Interviewer: The target is a cyclophilin-like domain-containing protein from the Terrabacteria group.

Target sequence: MKANGVSLQMTLADTEAALALAELLGNGPISVSLRPYGGFEKVGSLPQALPTSDRQVATAPGDVMLYQGNQISIFYDTNTWEYTPLGHIEGATAQSLLDALGEGDVAMELSL

Starting minibinder: PPPPPARDEDREAENAAQAERYRRMSDAERAELFRRLRERVERLFGGSGTFSLNIRLADDFEALRASQ

A model of the two together, with the target as the first chain:
Amino acid sequence: MKANGVSLQMTLADTEAALALAELLGNGPISVSLRPYGGFEKVGSLPQALPTSDRQVATAPGDVMLYQGNQISIFYDTNTWEYTPLGHIEGATAQSLLDALGEGDVAMELSL
Amino acid sequence: PPPPPARDEDREAENAAQAERYRRMSDAERAELFRRLRERVERLFGGSGTFSLNIRLADDFEALRASQ
Repeated sequence: MKANGVSLQMTLADTEAALALAELLGNGPISVSLRPYGGFEKVGSLPQALPTSDRQVATAPGDVMLYQGNQISIFYDTNTWEYTPLGHIEGATAQSLLDALGEGDVAMELSL
Repeated sequence: PPPPPARDEDREAENAAQAERYRRMSDAERAELFRRLRERVERLFGGSGTFSLNIRLADDFEALRASQ
């Protein structure tokens, strides 16, 4: 699947940031280059900052978070830090995400 | 656990300015922004139902485009 792309669905969190992300996607898909960080996430920059409502969160596999308004992360393990939730990937497990994300950098496209 | 990495420098000036504007908003301004935003997003999703996004992943952007 990795060479042919992987398709996932993310349910939006109940945050201003998640709604702002959806509104941006109303103008077309957004591409983000994600890189590994800390052994628990893949992180990349959004083209535009989103409103934050940061709170302390212990992440789980499938959580998608906004960091400091301008970075988006997909989590495949636990990190406890201040994030603004963006959503959660449906049906995700740690193993399924590791398989989908791979070991290194990964290209991501977000769309409605 | 270590904090997440610093912001992406390719967009740092514009992103920093926008993030600062959000942090400076009054409660009333944020509530109005959120209300208008919810209305627009509801229209994008047909006025009701679950709000979800599609995510596609591949090794790089060339592979991503080829996967369509």

Every structure and effect discussed here is a computed prediction, with no binding measurement behind it.

In the first round, what does F45N/D59H do to the binder?

Designer: It is predicted to impair binding, so the starting design remains the reference. F45, in the binder's second helix, rests on target L12 and L112, and the small, polar asparagine loses that contact. H59, in a loop, gains hydrogen bonds to the backbone of target L101 and D105, but these may not make up for the lost hydrophobic packing.

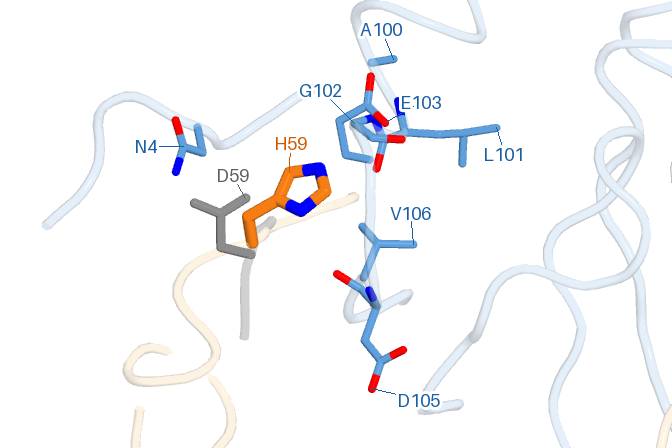
D59H near target L101, D105 and V106, with the old side chain gray, the new one orange and target residues blue. The close-ups each come from a single predicted structure, whose polar contacts are dashed; the description keeps to bonds found in a majority of the models.

Interviewer: What about Q18L/F61I?

Designer: Predicted affinity is essentially unchanged, and the reference stays. In the first helix, L18 keeps the contact with target A49 and adds Q48. In the third, the smaller I61 holds target S31 and A107 but lets go of V32 and S33. The effects could be small or could cancel.

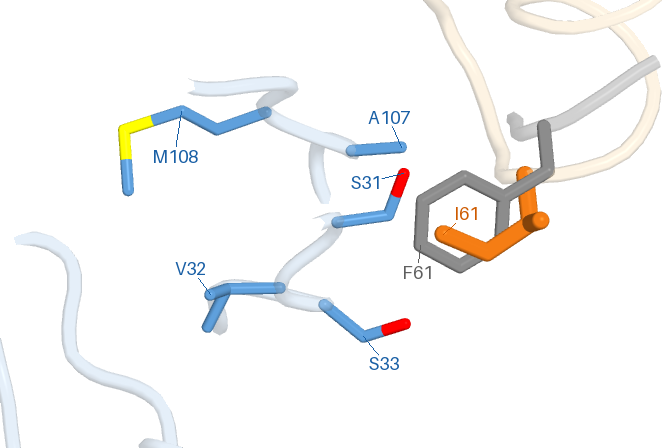
F61I beside target S31, V32, S33 and A107.

Interviewer: And I55M/R56A/A58G/L64F?

Designer: Predicted affinity falls. Positions 55, 56 and 58 lie on the binder's strand, which pairs with target strands on both sides, and their backbone hydrogen bonds survive. M55 even reaches target I74. However, A56 gives up the salt bridge to target E109, and F64 loses the leucine's helical packing on target A107, M108 and E109. Either loss could matter, as could glycine's flexibility.

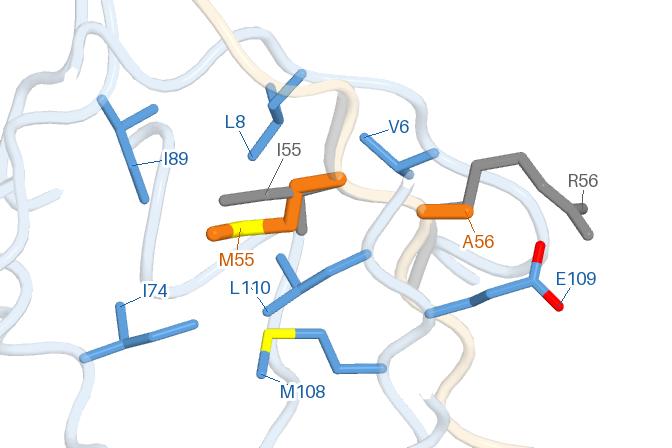
I55M and R56A among target L8, I74, I89, M108, E109 and L110.

Interviewer: What happens with S52T?

Designer: This replacement is predicted to improve binding, and it becomes the reference. Serine at this strand position only grazes the target, whereas threonine packs against target M10. Its extra methyl group probably supplies that contact while keeping the hydroxyl, and its branched shape generally suits a strand.

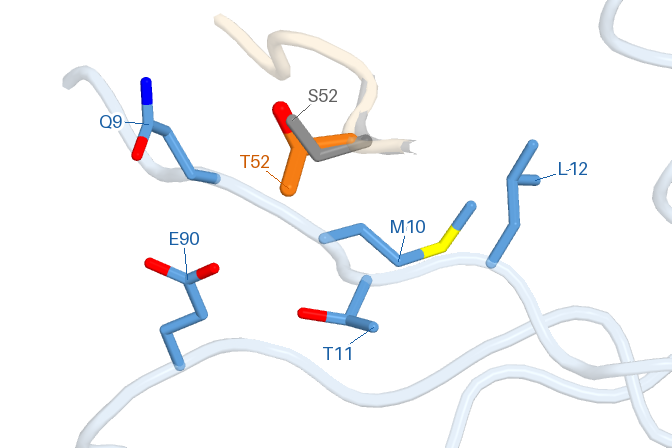
S52T beside target Q9, M10, T11 and L12.

Interviewer: Next is R38V/T52L.

Designer: The pair is predicted to diminish binding. R38, in the second helix, forms a salt bridge with target D14 that valine cannot make. L52 packs on target T11 in place of M10. Both changes are plausible costs, and the reference keeps its arginine and threonine.

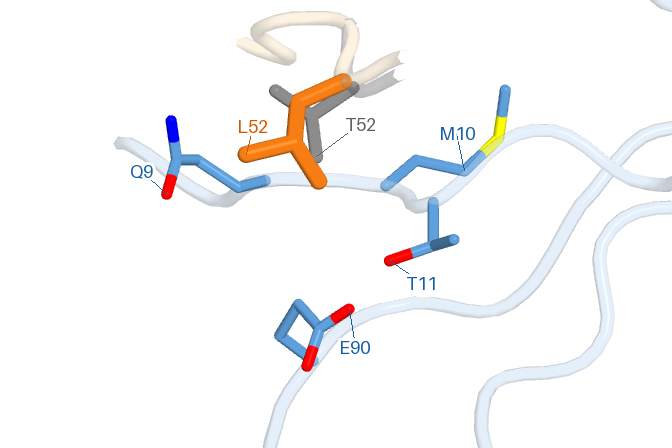
T52L beside target Q9, M10 and T11.

Interviewer: How does N54R fare?

Designer: Predicted affinity drops, so it is not carried forward. Both residues pair with target S111 through the strand backbone. Asparagine also hydrogen-bonds to the backbone of target L112, while the longer arginine bonds to target S7 instead. That seems a poor exchange in this particular design.

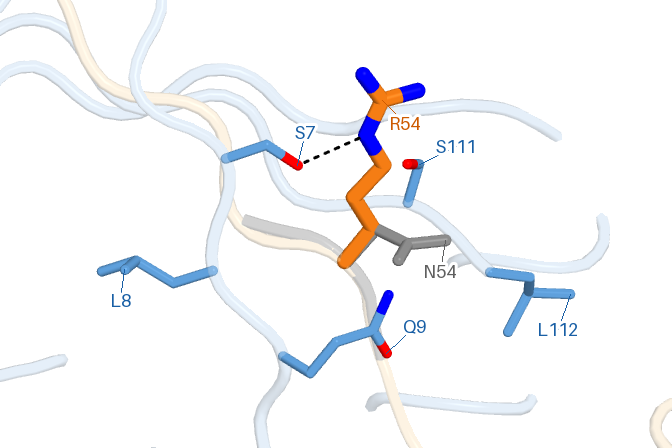
N54R near target S7, S111 and L112.

Interviewer: And F51L/T52V?

Designer: Together they are predicted to impair binding. L51 retains both the backbone pairing and the packing with target L12, so the contacts reveal little there. V52 is shaped like threonine but lacks the hydroxyl, and it packs on target Q9 instead of M10. Branching alone may not be enough at 52, though the smaller residue at 51 could also be responsible.

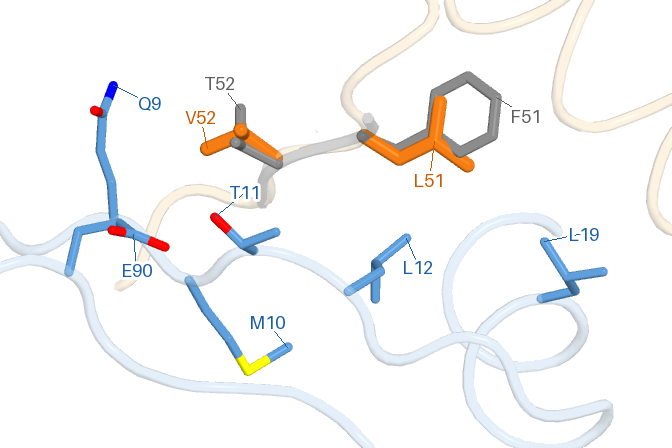
F51L and T52V alongside target Q9, M10, T11 and L12.

Interviewer: What does T52L/R56V give?

Designer: Predicted affinity falls relative to the reference. Leucine again trades target M10 for T11. V56 keeps its backbone bond to target E109 and touches target G5, but the salt bridge is gone. A positive charge beside that glutamate looks useful, although this round cannot separate the two replacements.

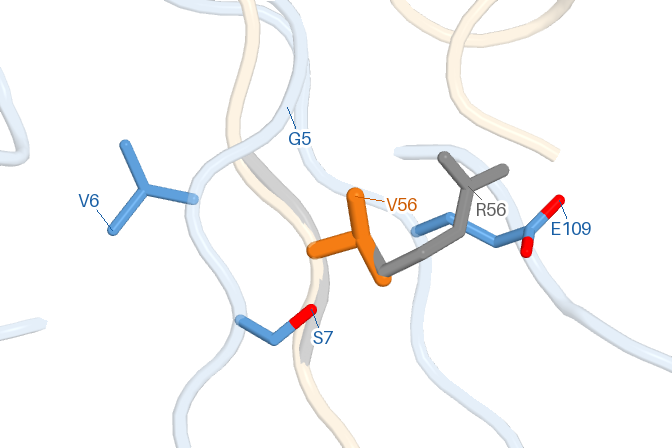
R56V near target G5, S7 and E109.

Interviewer: What about L44R?

Designer: It is predicted to diminish binding. L44, in the second helix, lies against target E23 and G26. Arginine makes no salt bridge with that glutamate and only brushes target G26 and L112. A compact nonpolar side chain apparently sits better on this surface, so leucine stays.

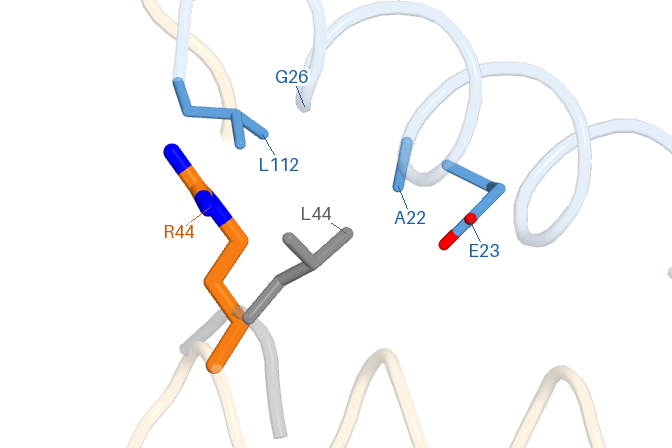
L44R near target E23, G26 and L112.

Interviewer: Then R7F/F34L/N54R/D59E?

Designer: This set is predicted to impair binding. Position 7 has no lasting target contact either way. The ring of F34, in the second helix, covers target D14, T15, E16 and L19, whereas leucine reaches only E16. R54 loses the bond to target L112, and E59 loses the aspartate's hydrogen bonds to target A3. The blame could be shared.

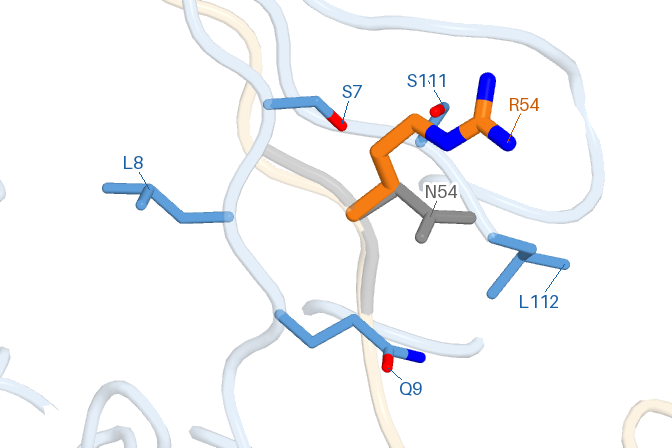
N54R with target S7, Q9, S111 and L112.

Interviewer: What follows from L57R/F61N?

Designer: Predicted affinity falls sharply, and the binder shifts on the target. L57 fits among the nonpolar target residues A100, L101, V106 and M108. Arginine loses M108 and the backbone pairing with target G5 and V6, while N61 loses the ring's contacts altogether. The strand also slips, with binder F51 pairing with target M10 instead of L12. A charge in that hydrophobic site is a likely contributor.

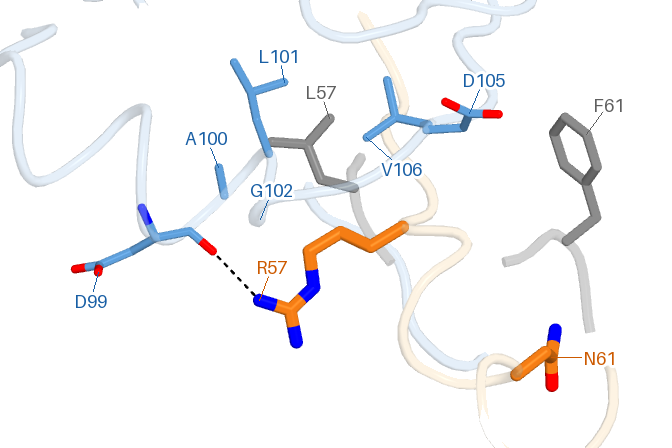
L57R and F61N, with the reference overlaid on the variant's pose, showing target D99, A100, L101 and V106.

Interviewer: And P4V/N54T?

Designer: Predicted binding holds about level, leaving the reference in place. P4, in the N-terminal loop, hardly meets the target, and valine finds no stable contact. T54 keeps the backbone pairing with target S111 and hydrogen-bonds to target Q9, perhaps offsetting the lost bond to L112.

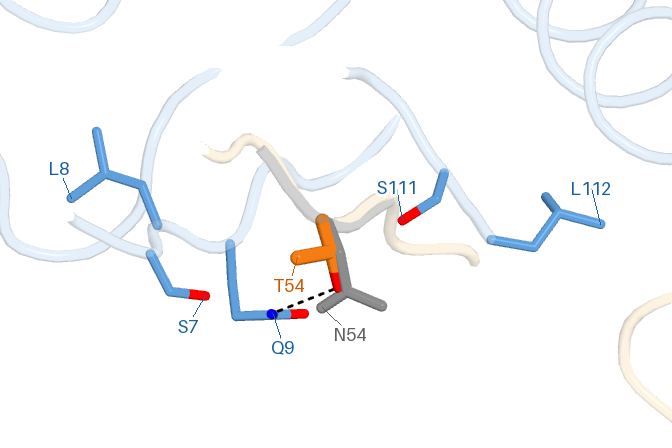
N54T near target Q9, S111 and L112.

Interviewer: How about R11K/F51I?

Designer: They are predicted to impair binding severely, and no reliable bound structure emerges. R11, in the first helix, has no persistent target contact, and lysine keeps its charge. Suspicion therefore falls on 51, where isoleucine might fit poorly against target L12, but there are no trustworthy new contacts to check.

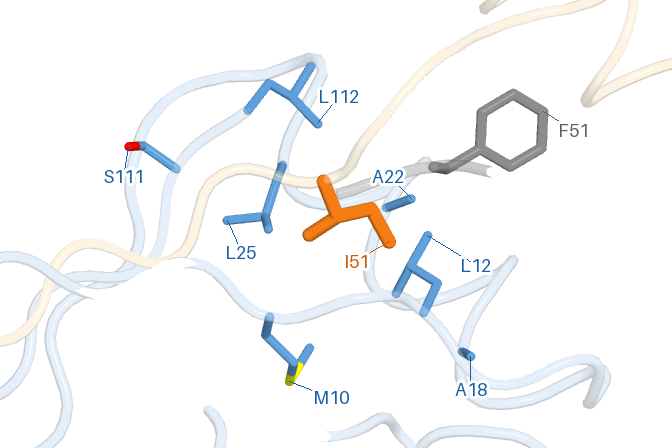
F51I, with the variant overlaid on the reference pose, near target M10, L12, A22 and L25.

Interviewer: What does I55Y/L57M do?

Designer: Predicted affinity falls steeply, and the binder's placement becomes uncertain. In the reference, I55 is tucked among target L8, M10, I89, M108 and L110. A bulky tyrosine with a polar tip may not fit there, though methionine simultaneously alters the neighboring hydrophobic site at 57.

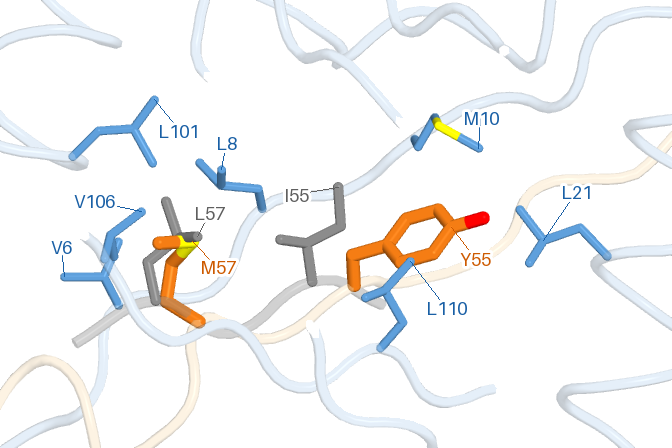
I55Y and L57M among target V6, L8, M10, L101, V106 and L110.

Interviewer: And R30Q/I55A?

Designer: This pair is predicted to diminish binding greatly, again without a dependable pose. Alanine would leave much of the space around 55 empty. Glutamine, in the second helix, cannot reproduce the salt bridge from R30 to target E16. Either could contribute, and both original residues stay.

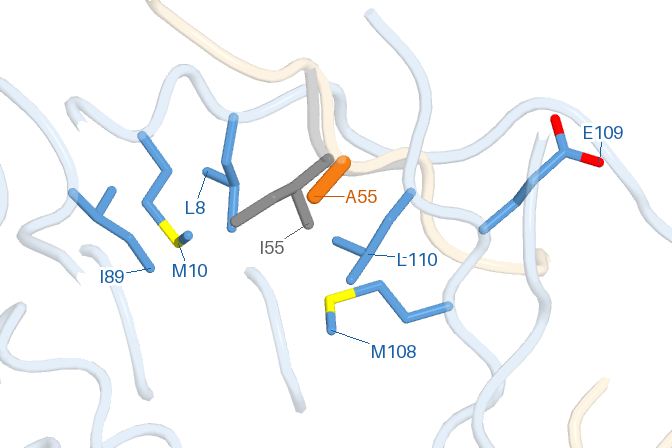
I55A among target L8, M10, I89, M108 and L110.

Interviewer: What comes of P4L/F51Y/L53I/L57V?

Designer: The combination is predicted to boost binding and becomes the reference. Y51 keeps an aromatic ring on target L12. I53 still packs on target M10, L12 and L25, though no longer on L21 or L112. V57 keeps the leucine's hydrophobic partners, and L4 scarcely touches the target. The contacts don't explain the gain. Isoleucine and valine may stabilize the strand, but no single replacement can be credited.

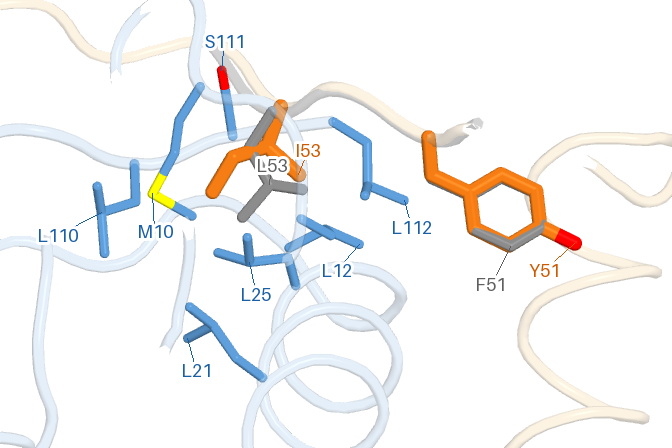
L53I and F51Y beside target M10, L12, L21 and L25.

Interviewer: What about Y51R/F61I?

Designer: Predicted affinity falls, and the reference stands. R51 preserves the pairing and packing with target L12, but puts a flexible, charged side chain where a ring was. I61 only skims target S31 and A107. F61I was tolerated earlier alongside Q18L, which points tentatively toward 51 as the cause.

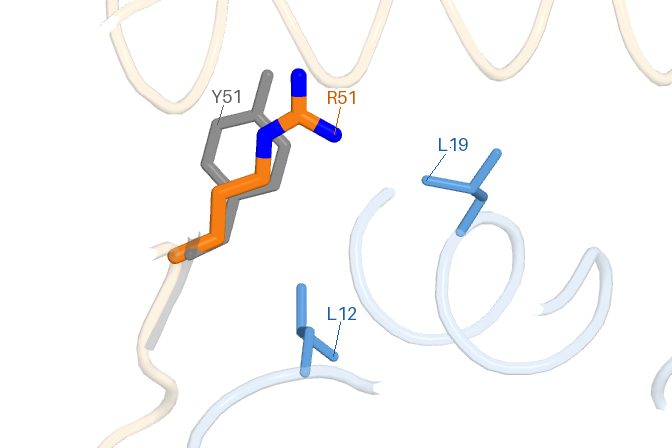
Y51R near target L12 and L19.

Interviewer: And N15I/N54R?

Designer: These are predicted to improve binding, and both enter the reference. In the first helix, N15 hydrogen-bonds to the backbone of target L46 and touches target N70. Isoleucine instead lies along the target loop at P47, Q48 and A49, and binder Y22 gains contact with A49. R54 keeps only the backbone pairing with target S111. Since N54R alone was unfavorable earlier, the new packing at 15 is the likelier benefit, though the surrounding sequence has changed since then.

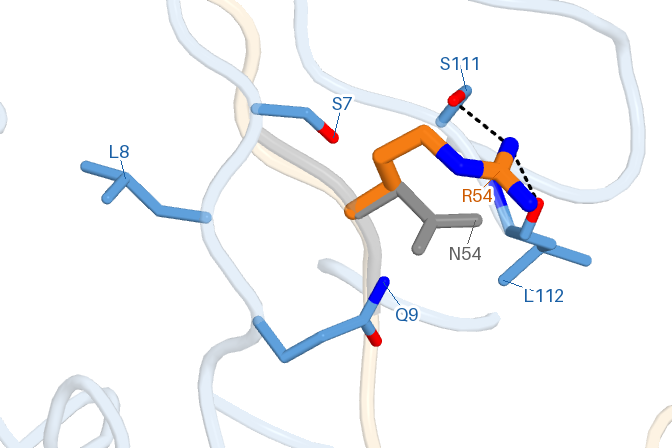
N54R alongside target S7, Q9, S111 and L112.

Interviewer: Which design is best overall?

Designer: That last one, carrying P4L/N15I/F51Y/S52T/L53I/N54R/L57V. It is predicted to bind far better than the start, with a confidently modelled interface.

Final sequence: PPPLPARDEDREAEIAAQAERYRRMSDAERAELFRRLRERVERLFGGSGTYTIRIRVADDFEALRASQ

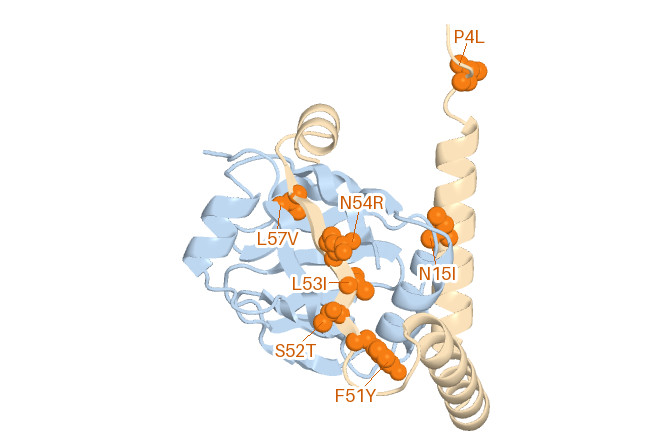
The final complex, with the target pale blue, the binder pale orange and side chains that differ from the start as orange spheres.

Interviewer: What does this target want from a binder?

Designer: The predictions favor a strand at binder positions 51 to 58, paired by its backbone with target V6 to L12 on one side and A107 to S111 on the other. They favor an aromatic residue at 51, threonine at 52, and branched hydrophobic residues at 53, 55 and 57, with isoleucine at 55 filling the site around target M10, I89, M108 and L110. Position 54 accepts several polar residues, depending on context, while R56 complements target E109.

Around the strand, they favor nonpolar packing from the helices: I15 and Y22 on the target's P47 to P51 loop, F34, L37, V41 and L44 along its E16 to G26 helix, F45 on its L112, and F61 and L64 near its A107. Binder R38 and R40 add salt bridges to target D14 and E23.

They disfavor arginine at binder 44 and, judging from combined replacements, charge at 57, a much larger or smaller residue at 55, loss of the ring at 34, 45 or 51, and removal of the arginines that meet the target's acidic residues.